A binder for this site has to solve a mixed chemical problem. The target, a BolA family transcriptional regulator from Pseudomonadota, presents helices beside a stretch of strand, with nonpolar side chains scattered among amides, charged groups and exposed backbone. Covering such a surface means displacing water, which is favorable over carbon but costly over any polar group left without a partner.

The target sequence is: MTEQELINLLRASFPDAEISVSLDGSHVEITVVTPEFEGLRPVARQQRVYAPLAALIADGTLHAVNITAQTP

The starting binder, a miniprotein of 85 residues, is: SSKKKEEFQKVIDTFFLTQSSDSELLKKAYKLFRKALENGDEDALKELKSLKEKIKAEAGDDPADKNKAEIVADLYDDLVKIMNQ

In silico complex, binder last:
């Protein structure tokens, strides 16, 4: 799994977002900035970012996932 | 309901088990969430109320740490609702 593959996966899920990914082994730092998050509770934003990553978390490809989910 | 508890348990497990292993406050919070949810432990819930404020304070200005603190507080609010049913 490369950073670009992870960016592409997130881009498919968030077509209008600014996305930043920093991948170090199985540890990933993700920033997603999108108006889609307006009015969402923090847990809802978190779950929204987890959704495209679910298989990678489940199979152990990603062990630590640090998310910053913001509005523009 | 029993379905709400199961769904909530998945949410807390996914969030806490994907955090960095070097946060002792988050590790403690996870244990307390599980204890309160599984055993109806009111003392664990009270301890969580205090701990979520410590997590917020330790986050400082780091956006990733602030995001984690917001999620812990949001989960605590949901836990209170589940335990009061």
């Amino acid at each position: 799994m490369t950073e670009q593959e992870l960016i592409n996966l997130l881009r498919a899920s968030f077509p209008d977002a600014e996305i930043s990914v920093s991948l170090d082994g199985s540890h990933v730092e993700i920033t997603v900035v999108t108006p889609e998050f307006e009015g969402l509770r923090p847990v809802a934003r978190q779950q929204r970012v987890y959704a495209p990553l679910a298989a990678l978390i489940a199979d152990g490809t990603l062990h630590a996932v640090n998310i910053t989910a913001q509005t523009p | 309901s029993s379905k709400k508890k199961e769904e909530f348990q998945k949410v807390i497990d996914t969030f806490f088990l994907t955090q960095s292993s070097d946060s002792e406050l988050l590790k403690k919070a996870y244990k307390l969430f599980r204890k309160a949810l599984e055993n109806g432990d009111e003392d664990a819930l009270k301890e969580l109320k205090s701990l979520k404020e410590k997590i917020k304070a330790e986050a400082g200005d780091d956006p990733a740490d602030k995001n984690k603190a917001e999620i812990v507080a949001d989960l605590y609010d949901d836990l209170v609702k589940i335990m009061n049913q």

All structures and effects on binding described here are computed predictions, and none has been measured at the bench.

The binder meets the target with its first and fourth helices. Each step applies one or two substitutions to the baseline, meaning the best design so far.

The first step changes Ile71 to Leu and Asp74 to Met, both in the binder's fourth helix. Ile71 rests against target Pro42 and Gln46. Asp74 lies against target Arg41, Pro42 and Val43, forming a salt bridge with the arginine and a hydrogen bond to the valine backbone. The predicted effect is strongly negative, and the starting design remains the baseline. The variant cannot be placed on the target with confidence, so there are no new contacts to read. Losing the carboxylate is a plausible cause, although the two substitutions cannot be separated.

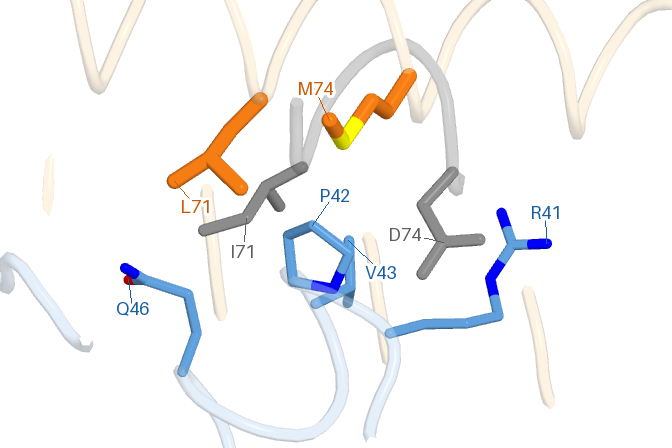
Binder Ile71 to Leu and Asp74 to Met, with old side chains in gray, new ones in orange, and target Arg41, Pro42, Val43 and Gln46 in blue. Only one of the repeated predictions is pictured each time, with dashes for its possible hydrogen bonds; the text goes by what most predictions agree on, which may be fewer bonds.

Next come Leu17 to Lys in the binder's first helix and Ala64 to Leu in its fourth. The old residues only graze the target, at His63 and Thr68 respectively. This pair comes out ahead in the prediction, and both substitutions enter the baseline. Lys17 stays at the fringe by target His63, whereas Leu64 now leans on target Asn66. The longer side chain probably covers surface that alanine cannot reach.

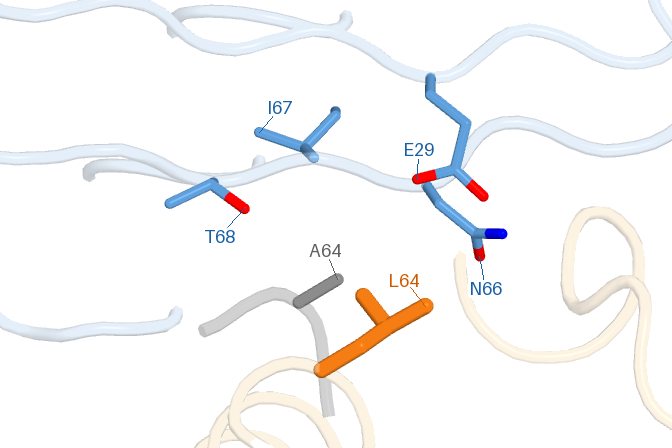
Binder Ala64 to Leu, with target Glu29, Asn66, Ile67 and Thr68.

One turn along the fourth helix, the next step changes Asn67 to Glu. The asparagine donates a hydrogen bond to the backbone of target Ile67. The substitution is predicted to impair binding and is dropped. Glu67 lies against target Thr68 without making that bond. The penalty may have less to do with the missing bond than with placing a negative charge beside a strand's carbonyl oxygens.

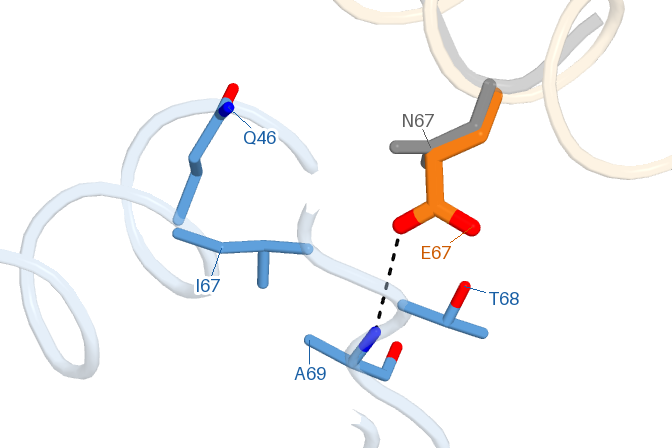
Binder Asn67 to Glu, with target Gln46, Ile67, Thr68 and Ala69.

The following step pairs Thr14 to Asp, in the first helix, with Ser20 to Leu, in the loop after it. Thr14 sits against target Tyr50, and Ser20 hydrogen-bonds to target Asn66. Together they are expected to hurt badly, so neither is kept. Asp14 still touches target Tyr50 and gains hydrogen bonds to it and to Gln47, while binder Gln19 bonds to the backbone of target Val65. Leu20 loses the serine's bond and merely brushes target His63. Stripping water from the aspartate or losing that bond could outweigh the gains, a reminder that added hydrogen bonds need not make a better design.

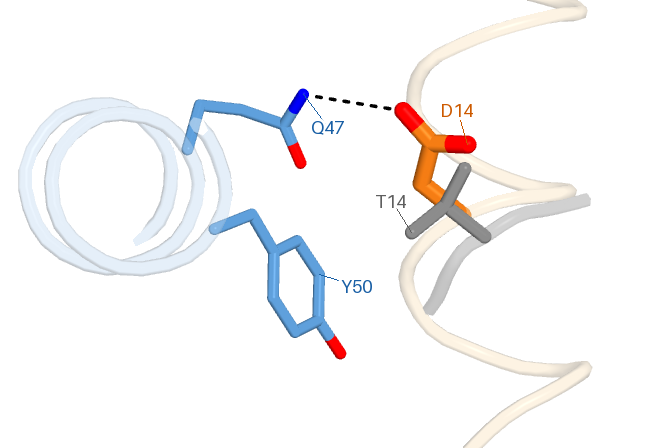
Binder Thr14 to Asp, with target Gln47 and Tyr50.

Binder Asp74 to Glu keeps the charge and adds one methylene. Besides its salt bridge and its bond to the target Val43 backbone, the aspartate touches target Pro42 and makes a backbone hydrogen bond with target Arg41. The variant falls far behind in the prediction and is discarded. Glu74 retains the salt bridge and the bond to Val43 but loses the other two interactions. Charge alone is apparently insufficient here, and the reach of the side chain seems to matter.

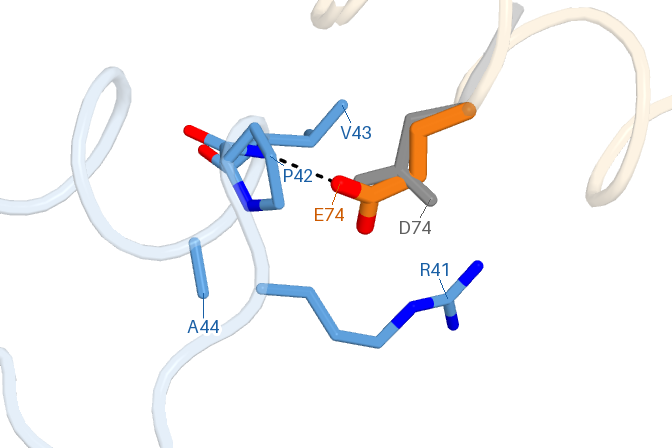
Binder Asp74 to Glu, with target Arg41, Pro42, Val43 and Ala44.

Back in the first helix, Val11 to Tyr replaces a small residue that touches target Gln47. This is predicted to be strongly deleterious, and valine stays. The tyrosine spreads across target Val43, Gln46, Gln47 and Tyr50, and binder Ile71 also picks up target Val43. These added contacts do not explain the result, though the ring may be too bulky to fit without strain.

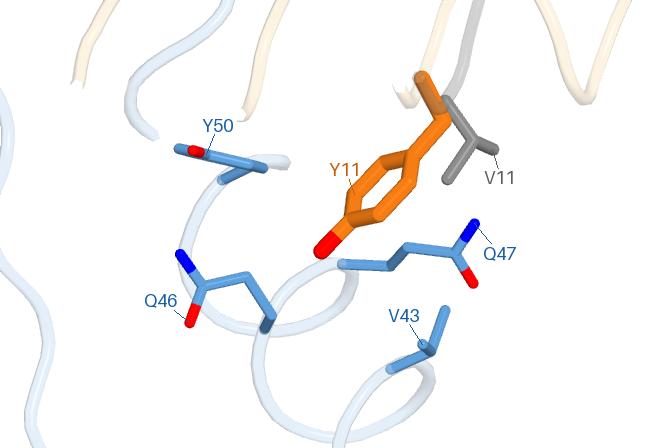
Binder Val11 to Tyr, with target Val43, Gln46, Gln47 and Tyr50.

The next step changes binder Thr14 to Leu, at the position resting on target Tyr50. The predicted effect is positive, and Leu14 is carried forward. Leucine keeps the tyrosine contact and extends to target Ile57. Those two target side chains offer a largely nonpolar patch, which a longer hydrocarbon probably covers better than the short, partly polar threonine.

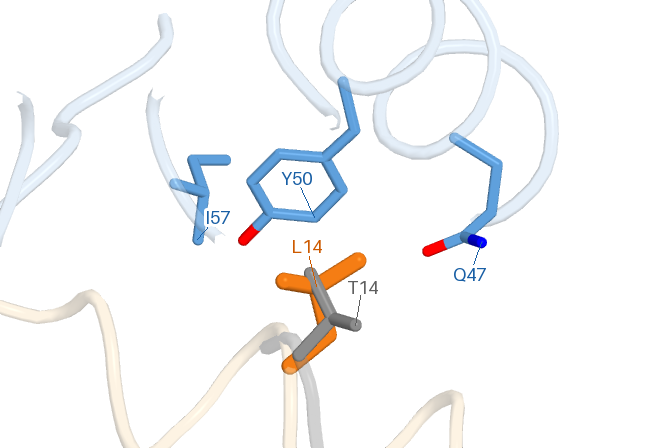
Binder Thr14 to Leu, with target Gln47, Tyr50 and Ile57.

At the neighboring binder position, Phe15 to Glu exchanges a ring lying against target Gln46 for an acid. The substitution is predicted to impair binding severely, and the baseline is unchanged. No reliable arrangement of the complex emerges. A likely reading is that this position needs nonpolar bulk and cannot accommodate a charge shielded from water.

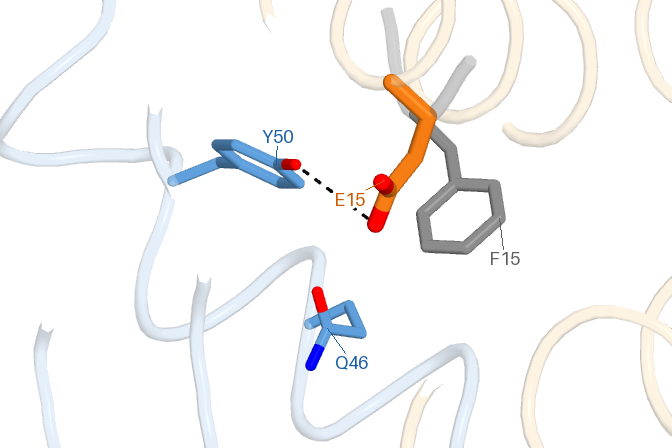
Binder Phe15 to Glu, with target Gln46 and Tyr50.

In the fourth helix, Ile71 to Trp enlarges the residue that touches target Pro42 and Gln46. It is expected to help and joins the baseline. Trp71 keeps both contacts, adds target Val43 and hydrogen-bonds to Gln46. Nearby, binder Phe15 gains target Val43, Gln47 and Tyr50, while binder Val11 leaves Gln47. An indole offers both a broad nonpolar face and a hydrogen bond donor, which may suit this mixed surface, although contacts alone cannot establish the source of the gain.

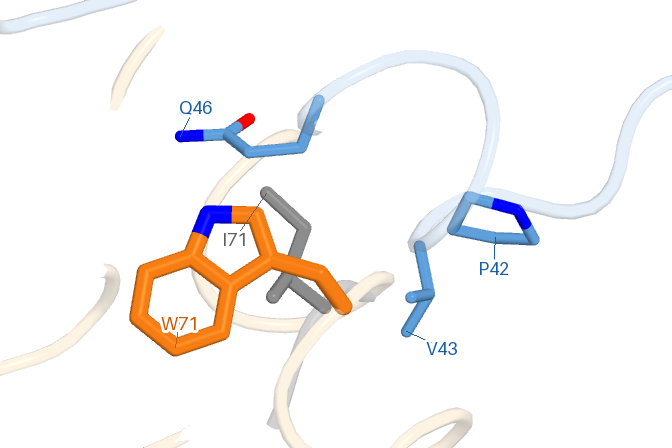
Binder Ile71 to Trp, with target Pro42, Val43 and Gln46.

Binder Trp71 to Val then shrinks that same side chain, which covers target Pro42, Val43 and Gln46. The change is predicted to be roughly neutral, so tryptophan stays. Val71 touches only Pro42 and Gln46. Binder Phe15 gives up its added contacts, binder Val11 returns to target Gln47, and binder Lys81 comes close to the like-charged target Arg41. The contacts do not explain why valine keeps pace, but they caution against treating the indole or its hydrogen bond as essential.

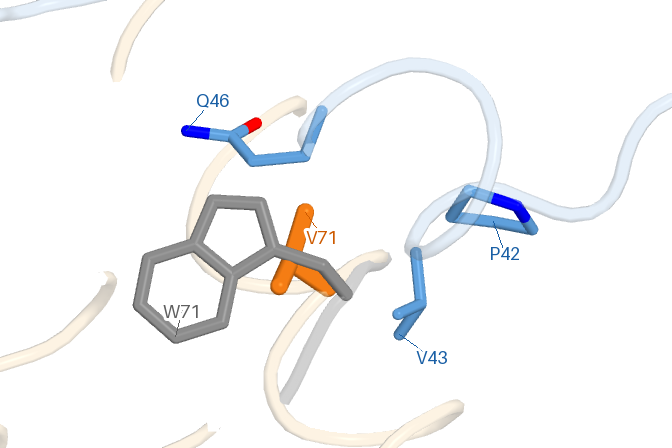
Binder Trp71 to Val, with target Pro42, Val43 and Gln46.

Where the first helix runs into the loop, a step combines Thr18 to Tyr and Gln19 to Tyr. Thr18 hydrogen-bonds to target Tyr50, nestles against target Ile57 and Val65, and pairs backbone to backbone with Val65. Gln19 only skims target Tyr50, Val65 and Asn66. The design comes out far behind in the prediction and is set aside. Tyr18 keeps the backbone pairing and the Ile57 contact but loses the bond to Tyr50, while Tyr19 settles on Asn66. Binder Ser20 gains a backbone bond to target Asn66, yet binder Lys68 and Trp71 lose their hydrogen bonds and Leu14 leaves target Ile57. Two large rings may be disturbing the fit well beyond their own positions.

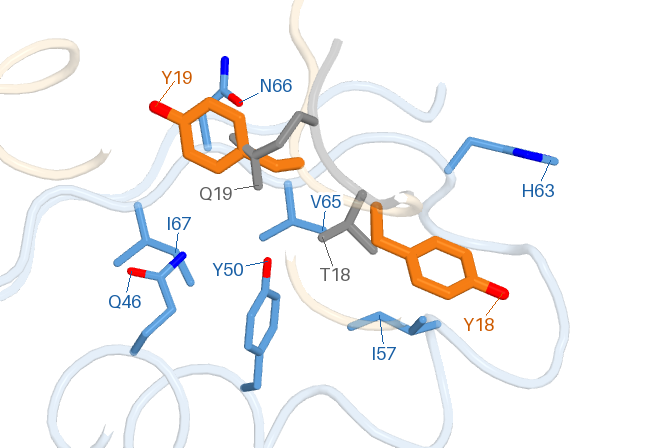
Binder Thr18 to Tyr and Gln19 to Tyr, with target residues including Tyr50, Ile57, Val65 and Asn66.

Binder Asp74 to Gly removes the side chain that engages target Arg41, Pro42 and Val43. The predicted effect is negative by a wide margin, and aspartate is retained. Glycine makes only a glancing contact with Pro42. Binder Phe8 and Val11 now touch target Val43, while binder Phe15 loses much of its contact. The loss of the carboxylate's interactions is the likely cause, and glycine may also loosen the helix.

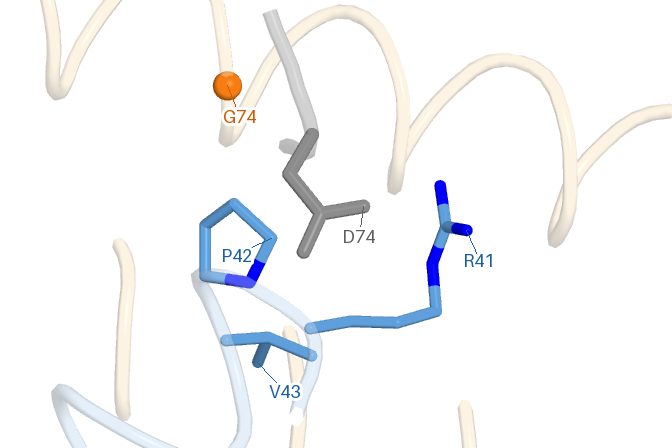
Binder Asp74 to Gly, with target Arg41, Pro42 and Val43.

Another step makes Thr18 to Leu in the first helix and Glu70 to Ile in the fourth. Thr18 holds its hydrogen bonds to target Tyr50 and Val65, and Glu70 rests on target Pro42. The combination is predicted to be highly deleterious and is not adopted. Ile70 still touches Pro42, and Leu18 lies against target Tyr50, Ile57 and Val65, but both of the threonine's bonds are gone. Contacts also shift around binder Leu14, Gln19, Leu64 and Asn67. Both designs that replace Thr18 lose the bond to target Tyr50, which suggests that it matters, though each carries a second substitution.

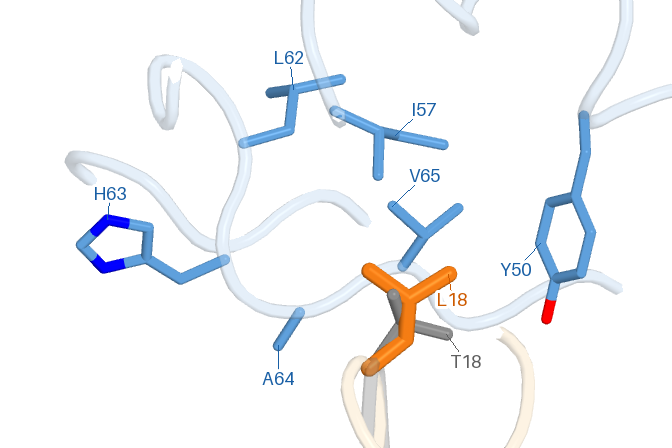
Binder Thr18 to Leu, with target residues including Tyr50, Ile57 and Val65.

In the binder's loop, Gln19 to Ser shortens a residue in light contact with target Tyr50, Val65 and Asn66. Predicted binding is essentially unchanged, and the baseline keeps glutamine. Serine brushes the same residues along with target Gln46. Neither side chain engages closely, which probably explains why they are interchangeable.

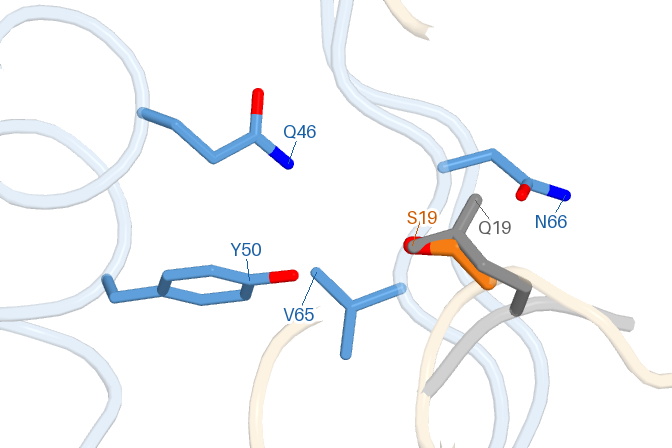
Binder Gln19 to Ser, with target Gln46, Tyr50, Val65 and Asn66.

Binder Asn67 to Gly follows. In the current baseline, the asparagine hydrogen-bonds to target Gln46 and to the backbone of target Ile67 and Ala69, and it touches target Thr68. The variant comes out about level in the prediction, so asparagine remains. Gly67 has no consistent contact with the target. The asparagine's bonds may only just repay the cost of removing water from them. Since losing the side chain is tolerated, the earlier penalty for glutamate more likely reflects what that residue introduces.

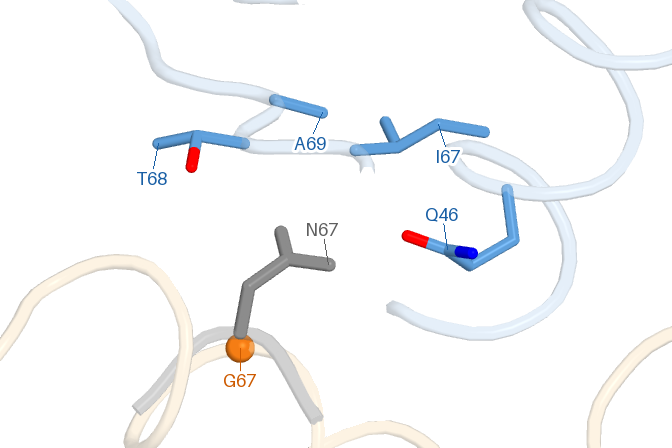
Binder Asn67 to Gly, with target Gln46, Ile67, Thr68 and Ala69.

Binder Lys17 to Leu restores the starting residue at a position that scarcely reaches target His63. The predicted effect is neutral, and lysine stays in the baseline. Leucine is just as peripheral, although binder Leu64 loses a contact with target Ile67. This reversal suggests that Ala64 to Leu supplies the gain seen when the two positions change together.

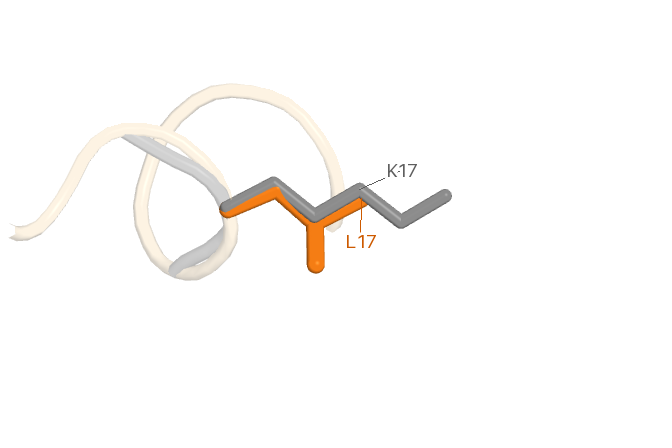
Binder Lys17 to Leu, with no target residue close enough to be drawn.

The best design overall carries Thr14 to Leu, Leu17 to Lys, Ala64 to Leu and Ile71 to Trp. It comes out far ahead of the start in the prediction, and its interface is modelled with confidence.

Its sequence is: SSKKKEEFQKVIDLFFKTQSSDSELLKKAYKLFRKALENGDEDALKELKSLKEKIKAEAGDDPLDKNKAEWVADLYDDLVKIMNQ

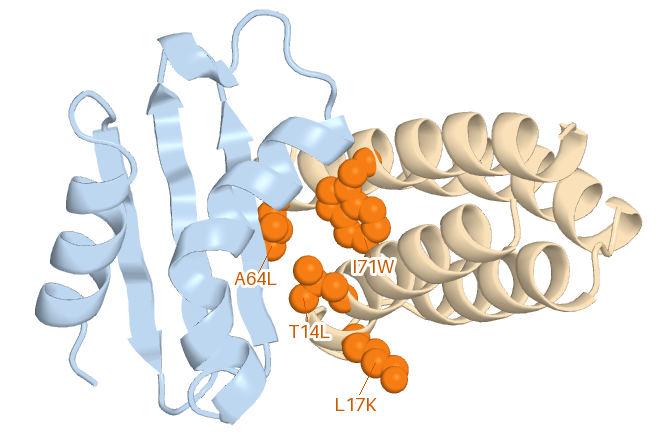
The whole final complex, with the target in pale blue, the binder in pale orange and the side chains that differ from the start as orange spheres.

Against this target, the predictions favor closely fitted polar anchors with nonpolar packing between them. The clearest anchor is an aspartate at binder position 74, facing target Arg41 and the Val43 backbone, where even glutamate falls far short. Threonine at binder position 18 is probably another, joining target Tyr50 and Val65. For packing, they favor binder Leu14 over target Tyr50 and Ile57, binder Phe15 against the target helix, and probably binder Leu64 on the target strand. Binder position 71 suits a nonpolar residue over target Pro42 and Gln46, with tryptophan and valine faring about equally.

Binder positions 17, 19 and 67 allow some freedom. The predictions argue against glutamate at 15 or 67 and tyrosine at 11, and, less certainly because they come in paired substitutions, against aspartate at 14 and bulky residues at 18. Extra contacts alone are a poor guide, since a side chain is expected to help only when its size and polarity suit the surface it covers.